A methionine lies among the nonpolar side chains of two helices in the target, an HPr family phosphocarrier protein from Vibrio, forming part of a patch rimmed by charged residues.

Target sequence: MMHEFQVTFLVNDVNARAHVAQPLSRVARKFKSTLHIINITRNRSAELTKSLAVLQVGLQEGDLCQITAIGIDAELACFVIKDMLSAHYTVVGSKINYEFSSLLAERL

Starting design, an 88-residue minibinder: EKMTFEEFEDKIVDIYVEFSKLVFKAKKETGDIEEASEIIEKIREKSAQEAKEVLEQFLEDEAESGSSSEIEEALEFYKFILSLLFNN

Predicted complex (target, then binder):
């Protein structure tokens, strides 16, 4: 069964830097899920595993962005990515439900 | 034998991902991380020590080769990942 999870975040770190893209891309490669980053503010998107494409999304202060994960390990991938984003950006919304399995429970 | 910068980054990321998997498992099993906090703290300290050892190996390899071109990048990457290990 494929799962879809999302993390929405605001790029508003006081020390806002584009240097997060390389670590995010490296971490994304560790999961089987398909991962995308969407800059909602600028209407751009990229595969998270492609660091150059992620840089072209334009992570500027004030942008609203979203990461989506689709796959067998999407819940875990979003947990890890949410943790990464929370260290340096403000996470403003997450579709990772309580206990990280509530979506699966609803489908049963 | 000498660790490349790409190998350094991959090893550091592996440490963080493995730590995060264990935290995920602990939170899922308890529904509340208070009981798991002692376990998570031990894993966090072990992960931090492992990351430090990887950095030290990279720095030794750079020193042996007479290179300093990637030391600043390695320190920045290490600090970023370390901050994730101790997030909050």
């Amino acid at each position: 069964m494929m799962h879809e999870f999302q993390v929405t975040f605001l790029v508003n770190d006081v020390n806002a830097r584009a240097h997060v893209a390389q670590p995010l891309s490296r971490v994304a490669r560790k999961f089987k899920s398909t991962l995308h980053i969407i800059n909602i503010t600028r209407n751009r998107s990229a595969e998270l595993t492609k660091s150059l494409a992620v840089l072209q999304v334009g992570l500027q202060e004030g942008d609203l962005c979203q990461i989506t994960a689709i796959g067998i390990d999407a819940e875990l991938a979003c947990f890890v990515i949410k943790d990464m984003l929370s260290a340096h950006y403000t996470v403003v919304g997450s579709k990772i439900n309580y206990e990280f399995s509530s979506l699966l429970a609803e489908r049963l | 034998e000498k660790m490349t910068f790409e190998e350094f980054e991959d090893k550091i990321v592996d440490i963080y991902v493995e730590f995060s998997k264990l935290v995920f498992k602990a939170k899922k099993e308890t529904g509340d991380i208070e009981e798991a906090s002692e376990i998570i703290e031990k894993i966090r300290e072990k992960s931090a020590q492992e990351a430090k050892e990887v950095l030290e190996q990279f720095l030794e390899d750079e020193a042996e080769s007479g290179s300093s071109s990637e030391i600043e990048e390695a320190l920045e990457f290490y600090k970023f990942i370390l901050s994730l290990l101790f997030n909050n």

That methionine is the target's Met84. The binder's first helix runs across the patch, from the target's Arg26 and Lys30 to its Leu76 and Phe79, while the binder's third helix covers the target's Pro23 and Met84. All structures and outcomes here are computed, and none has been checked by experiment. Each variant is compared with the working design, the best so far.

What happens when the binder takes F24K and L84W?

Result: The calculation strongly disfavors this variant and cannot place it reliably. Beforehand, binder Phe24 rests against the target's Glu75, Leu76 and Phe79, and binder Leu84 against its Met84. A charge at the first position or extra bulk at the second could spoil the fit.

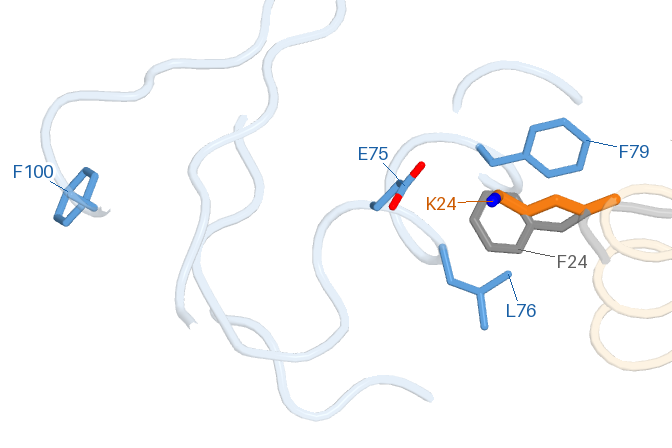
F24K near target Glu75, Leu76 and Phe79, with the old side chain gray, the new one orange and target residues blue. Dashes in these pictures mark polar contacts in a single prediction; only those that persist from model to model count as bonds in the text.

How do Y16A and K28F, both in the first helix, fare?

Result: The modelled interface deteriorates. Binder Tyr16 covers the target's Val27, Val80 and Met84 and hydrogen-bonds to its Asp83, whereas alanine makes no lasting contact. The new Phe28 reaches target Leu108, apparently too little to compensate.

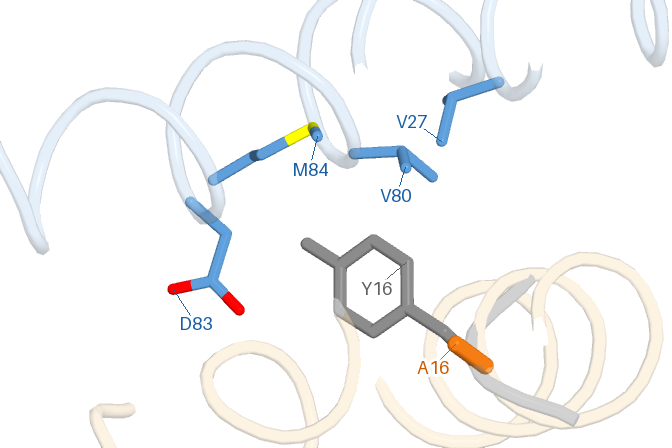
Y16A with target Val27, Val80, Asp83 and Met84.

What follows from D14E with S20V?

Result: The pair is heavily disfavored, with no dependable binding mode. In the working design, Asp14 forms a salt bridge with target Lys30, and Ser20 touches target Val80. Branched valine may fit poorly there, but the contacts do not settle the cause.

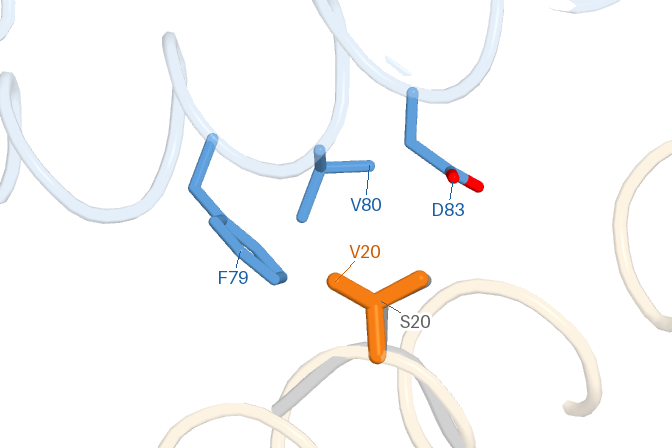
S20V, laid onto the earlier design's pose, beside target Phe79, Val80 and Asp83.

What do V13L and K27Y do?

Result: They are disfavored by the calculation. Binder Leu13 keeps valine's contacts with target Arg26 and Val27 but misses Lys30, and binder Tyr27 loses lysine's contact with target Phe79. Binder Phe80 also leaves target Val20. Here, larger side chains end up touching less.

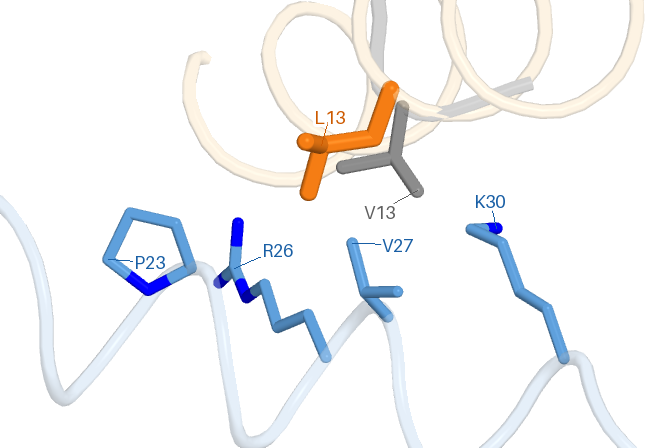
V13L among target Pro23, Arg26, Val27 and Lys30.

How does the design respond to V13I and S20N?

Result: The modelled interface improves, and this variant becomes the working design. Binder Ile13 holds the target's Arg26, Val27 and Lys30 and adds Pro23, while binder Asn20 spans target Phe79 and Val80. Binder Tyr16 gains a hydrogen bond to the backbone of target Met84. A fuller fit plausibly outweighs the links lost from binder Glu6 to target Arg26 and from binder Lys27 to target Phe79, though neither substitution can be credited alone.

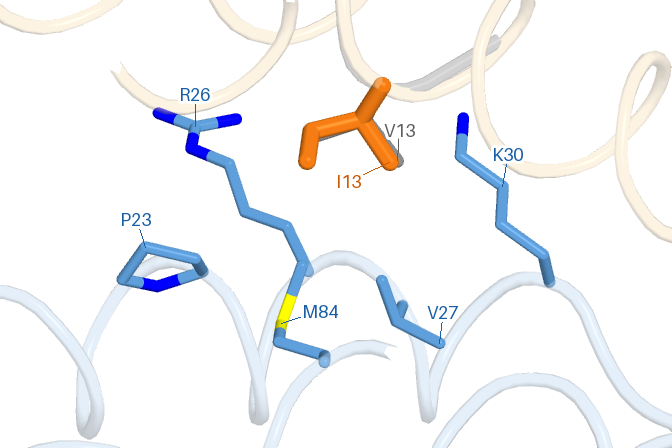
V13I with target Pro23, Arg26, Val27 and Lys30.

What is the effect of D10E with F80D?

Result: The calculation disfavors it. Binder Glu10 forms salt bridges with target Arg26 as well as Lys30. In the third helix, however, Asp80 gives up phenylalanine's contacts with target Pro23, Met84 and His88, and binder Phe77 also leaves that proline. A carboxylate probably suits this largely nonpolar surface poorly.

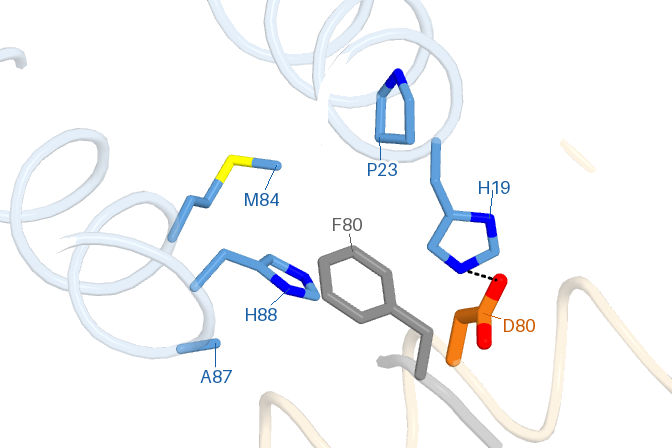
F80D near target Pro23, Met84 and His88.

What if D10E comes with K28R?

Result: The modelled interface is essentially unchanged in quality, so the working design stays. Binder Glu10 again adds target Arg26, and binder Arg28 keeps the salt bridge that lysine makes with target Glu75. Since D10E is tolerated here, F80D is the likelier cause of the previous decline.

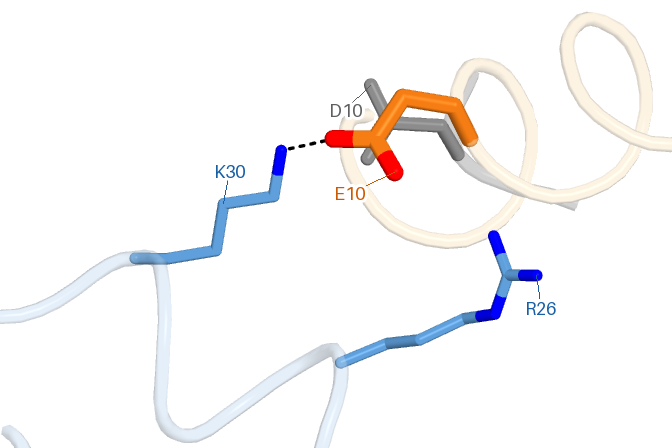
D10E beside target Arg26 and Lys30.

Where do Y16M and L84H lead?

Result: The modelled interface deteriorates. Binder Met16 still touches target Val80 and Met84, but lacks tyrosine's hydrogen bonds to their backbone and to Asp83, along with its Val27 contact. Binder His84 meets target Ala87 instead of Met84. A new hydrogen bond from binder Asn20 to target Asp83 seems insufficient to make up the difference.

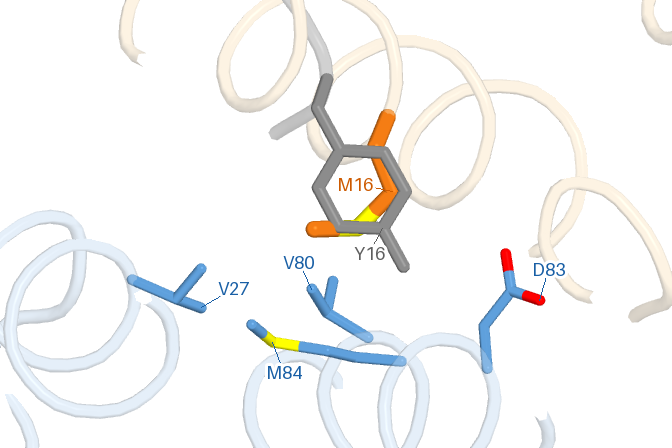
Y16M among target Val27, Val80, Asp83 and Met84.

How does the variant with Y16F and L84F compare?

Result: It is strongly disfavored. Binder Phe16 retains contact with target Val27, Val80 and Met84 but has no hydroxyl for hydrogen bonding. Binder Phe84 spreads over target Met84, Ala87 and His88, while binder Phe80 loses that methionine. The missing hydroxyl, crowding in the third helix, or both may be responsible.

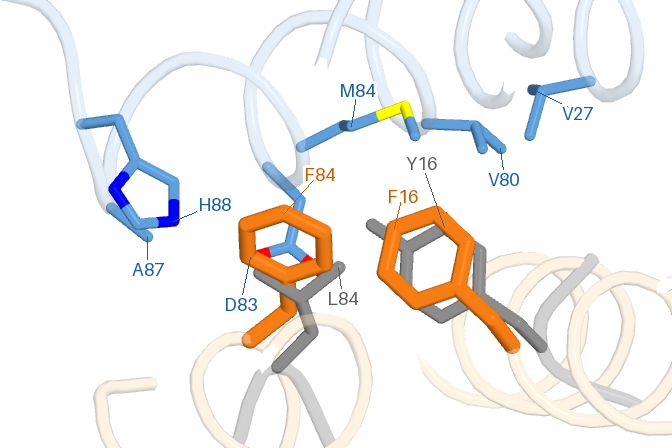
Y16F and L84F with target Val27, Val80, Asp83, Met84, Ala87 and His88.

What comes of N20S and F24I?

Result: The modelled interface deteriorates sharply. Binder Ser20 loses target Val80, and binder Ile24 loses target Glu75. Binder Tyr16 also forfeits target Val27 and its hydrogen bonds to the target backbone, suggesting that smaller side chains here unsettle the helix further along.

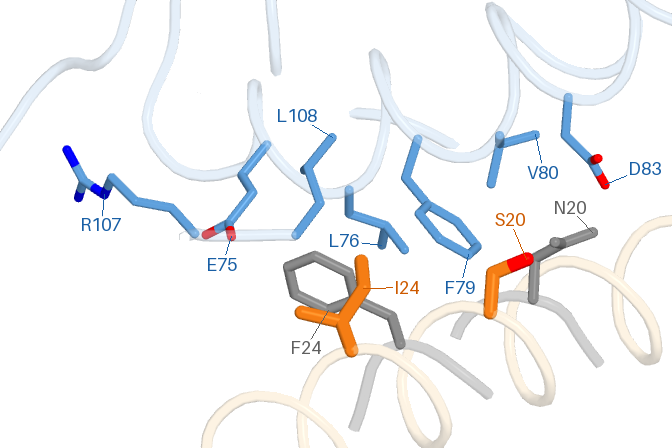
F24I and N20S near target Glu75, Leu76, Phe79 and Val80.

How does the calculation treat I13W with Y16M?

Result: It disfavors them by a wide margin and finds no trustworthy arrangement of the complex. Tryptophan may be too large for the space binder Ile13 fills between target Pro23 and Lys30, and methionine cannot reproduce the hydrogen bonds of binder Tyr16.

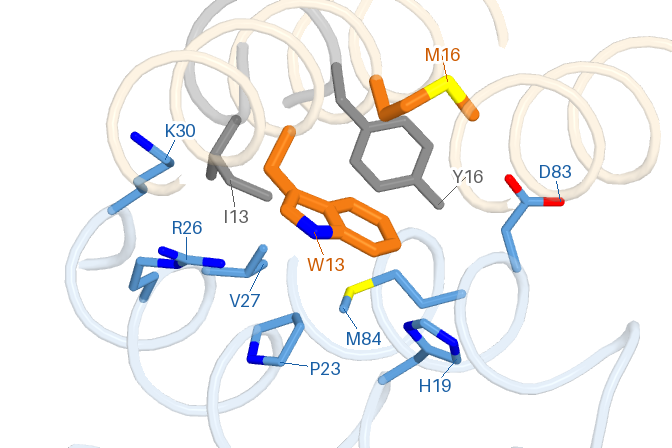
I13W and Y16M with target Pro23, Arg26, Val27, Lys30, Asp83 and Met84.

What happens with E6H and E9R, early in the first helix?

Result: This variant is strongly disfavored, and its placement is uncertain. In the working design, Glu9 pairs with target Arg26, and Glu6 grazes the same residue. Removing both acids and setting arginine opposite arginine probably turns attraction into repulsion.

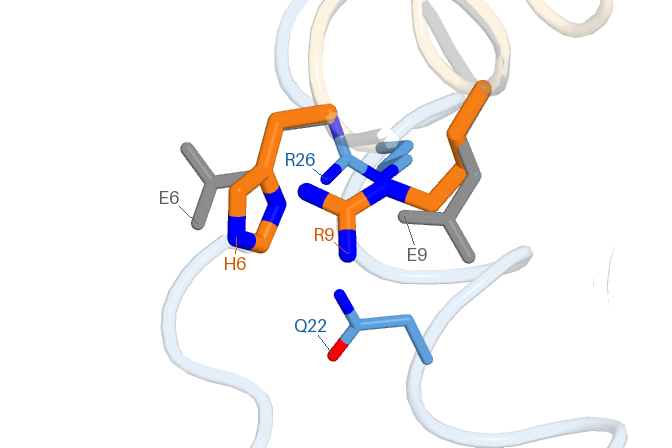
E9R and E6H, laid onto the earlier design's pose, near target Gln22 and Arg26.

What about E9A with K21R?

Result: The calculation favors the pair, and both are carried into the working design. Binder Ala9 still touches target Arg26, while binder Glu6 takes over the salt bridge and binder Phe77 gains contact with that arginine. Binder Arg21 lies against target Leu76, as lysine does. Alanine may let Arg26 settle among its binder neighbors, although K21R could also contribute.

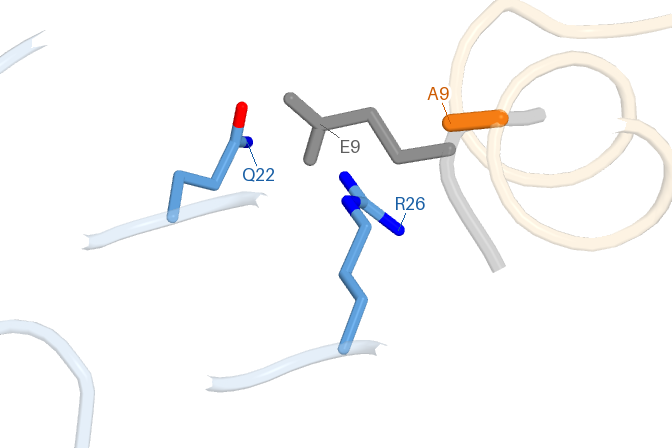
E9A beside target Gln22 and Arg26.

How do L84S and N87S, near the binder's C-terminus, fare?

Result: The modelled interface deteriorates. Binder Ser84 trades leucine's nonpolar contact with target Met84 for a hydrogen bond to Asp83, and binder Ser87, in a loop, makes no stable contact. Binder Glu76 and Phe77 reach target His19, but binder Tyr16 loses target Val27 and its bond to the Val80 backbone.

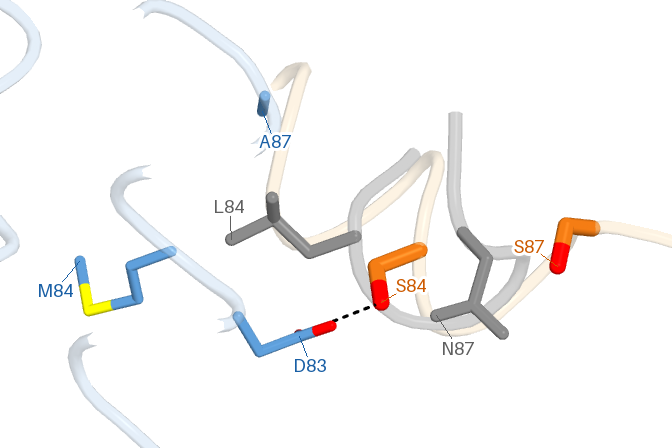
L84S and N87S with target Asp83, Met84 and Ala87.

What does K11Q with L84S produce?

Result: The variant is disfavored. Binder position 11 has no lasting target contact before or after, while Ser84 leaves target Met84 and only brushes Asp83. The binder shifts, and its Tyr16 suffers the same losses, which points toward L84S as the cause.

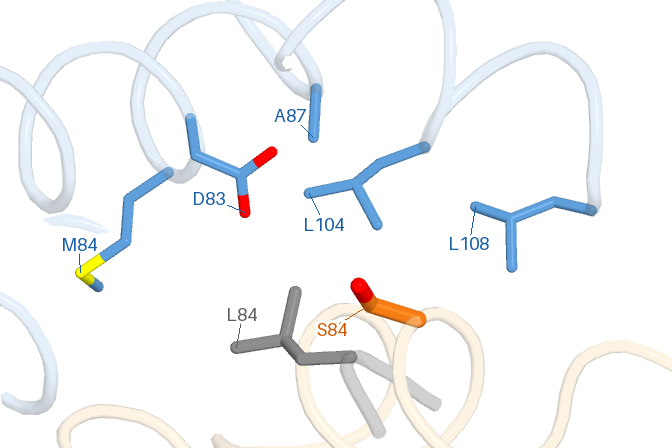
L84S near target Asp83, Met84, Ala87, Leu104 and Leu108.

What is the outcome of F5L with L84S?

Result: The calculation disfavors this pairing. Binder Leu5 lacks phenylalanine's faint contact with target Arg26, and binder Glu6 loses its salt bridge there. Binder Ser84 again misses target Met84, and binder Tyr16 loosens as before. Although L84S never appears alone, the recurring pattern suggests that leucine helps keep the tyrosine seated.

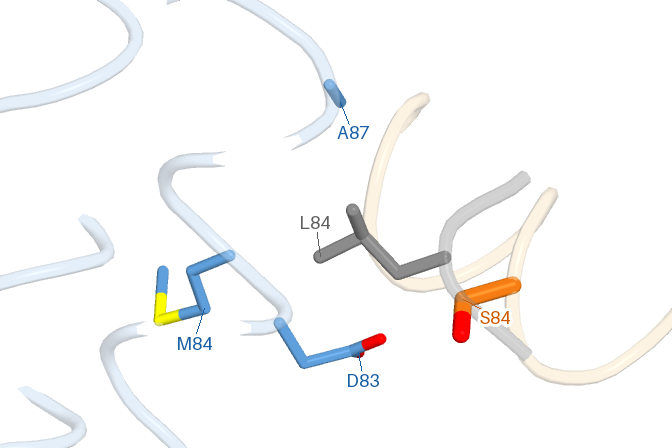
L84S beside target Asp83, Met84 and Ala87.

The best design overall carries E9A, V13I, S20N and K21R. The calculation favors it by a large margin over the start and predicts its interface with confidence.

Final sequence: EKMTFEEFADKIIDIYVEFNRLVFKAKKETGDIEEASEIIEKIREKSAQEAKEVLEQFLEDEAESGSSSEIEEALEFYKFILSLLFNN

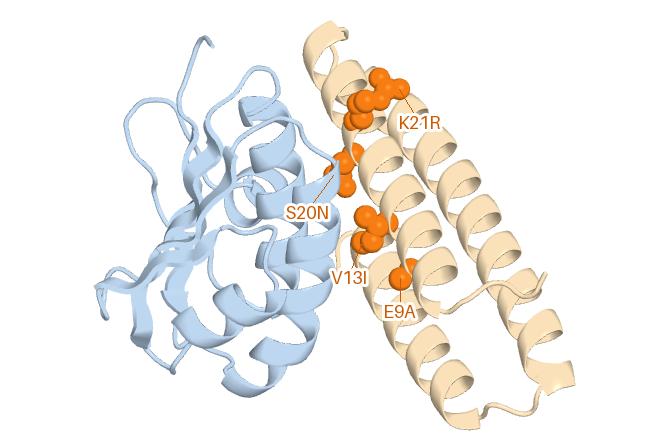
The whole final complex, with the target pale blue, the binder pale orange and the side chains that differ from the start as orange spheres.

Against this target, the predictions favor a closely fitted nonpolar core around binder Tyr16, whose ring covers target Val27, Val80 and Met84 while its hydroxyl bonds to Asp83 and the nearby backbone. Along the same helix, they favor isoleucine at 13 against target Val27, asparagine at 20 over target Phe79 and Val80, and phenylalanine at 24 beside target Leu76 and Phe79. From the binder's third helix, nonpolar Phe77, Phe80 and Leu84 together cover target Pro23 and Met84. At the rim, the favored design has acids at binder positions 6, 10 and 14 facing target Arg26 and Lys30, a small alanine at 9, and a long arginine at 21 along target Leu76.

Because the substitutions come in pairs, each single preference is an inference. With that caution, the predictions argue against replacing binder Tyr16, putting charge at 24 or 80, placing tryptophan at 13, exchanging Leu84 for a polar or aromatic residue, or setting positive charge opposite the target's Arg26.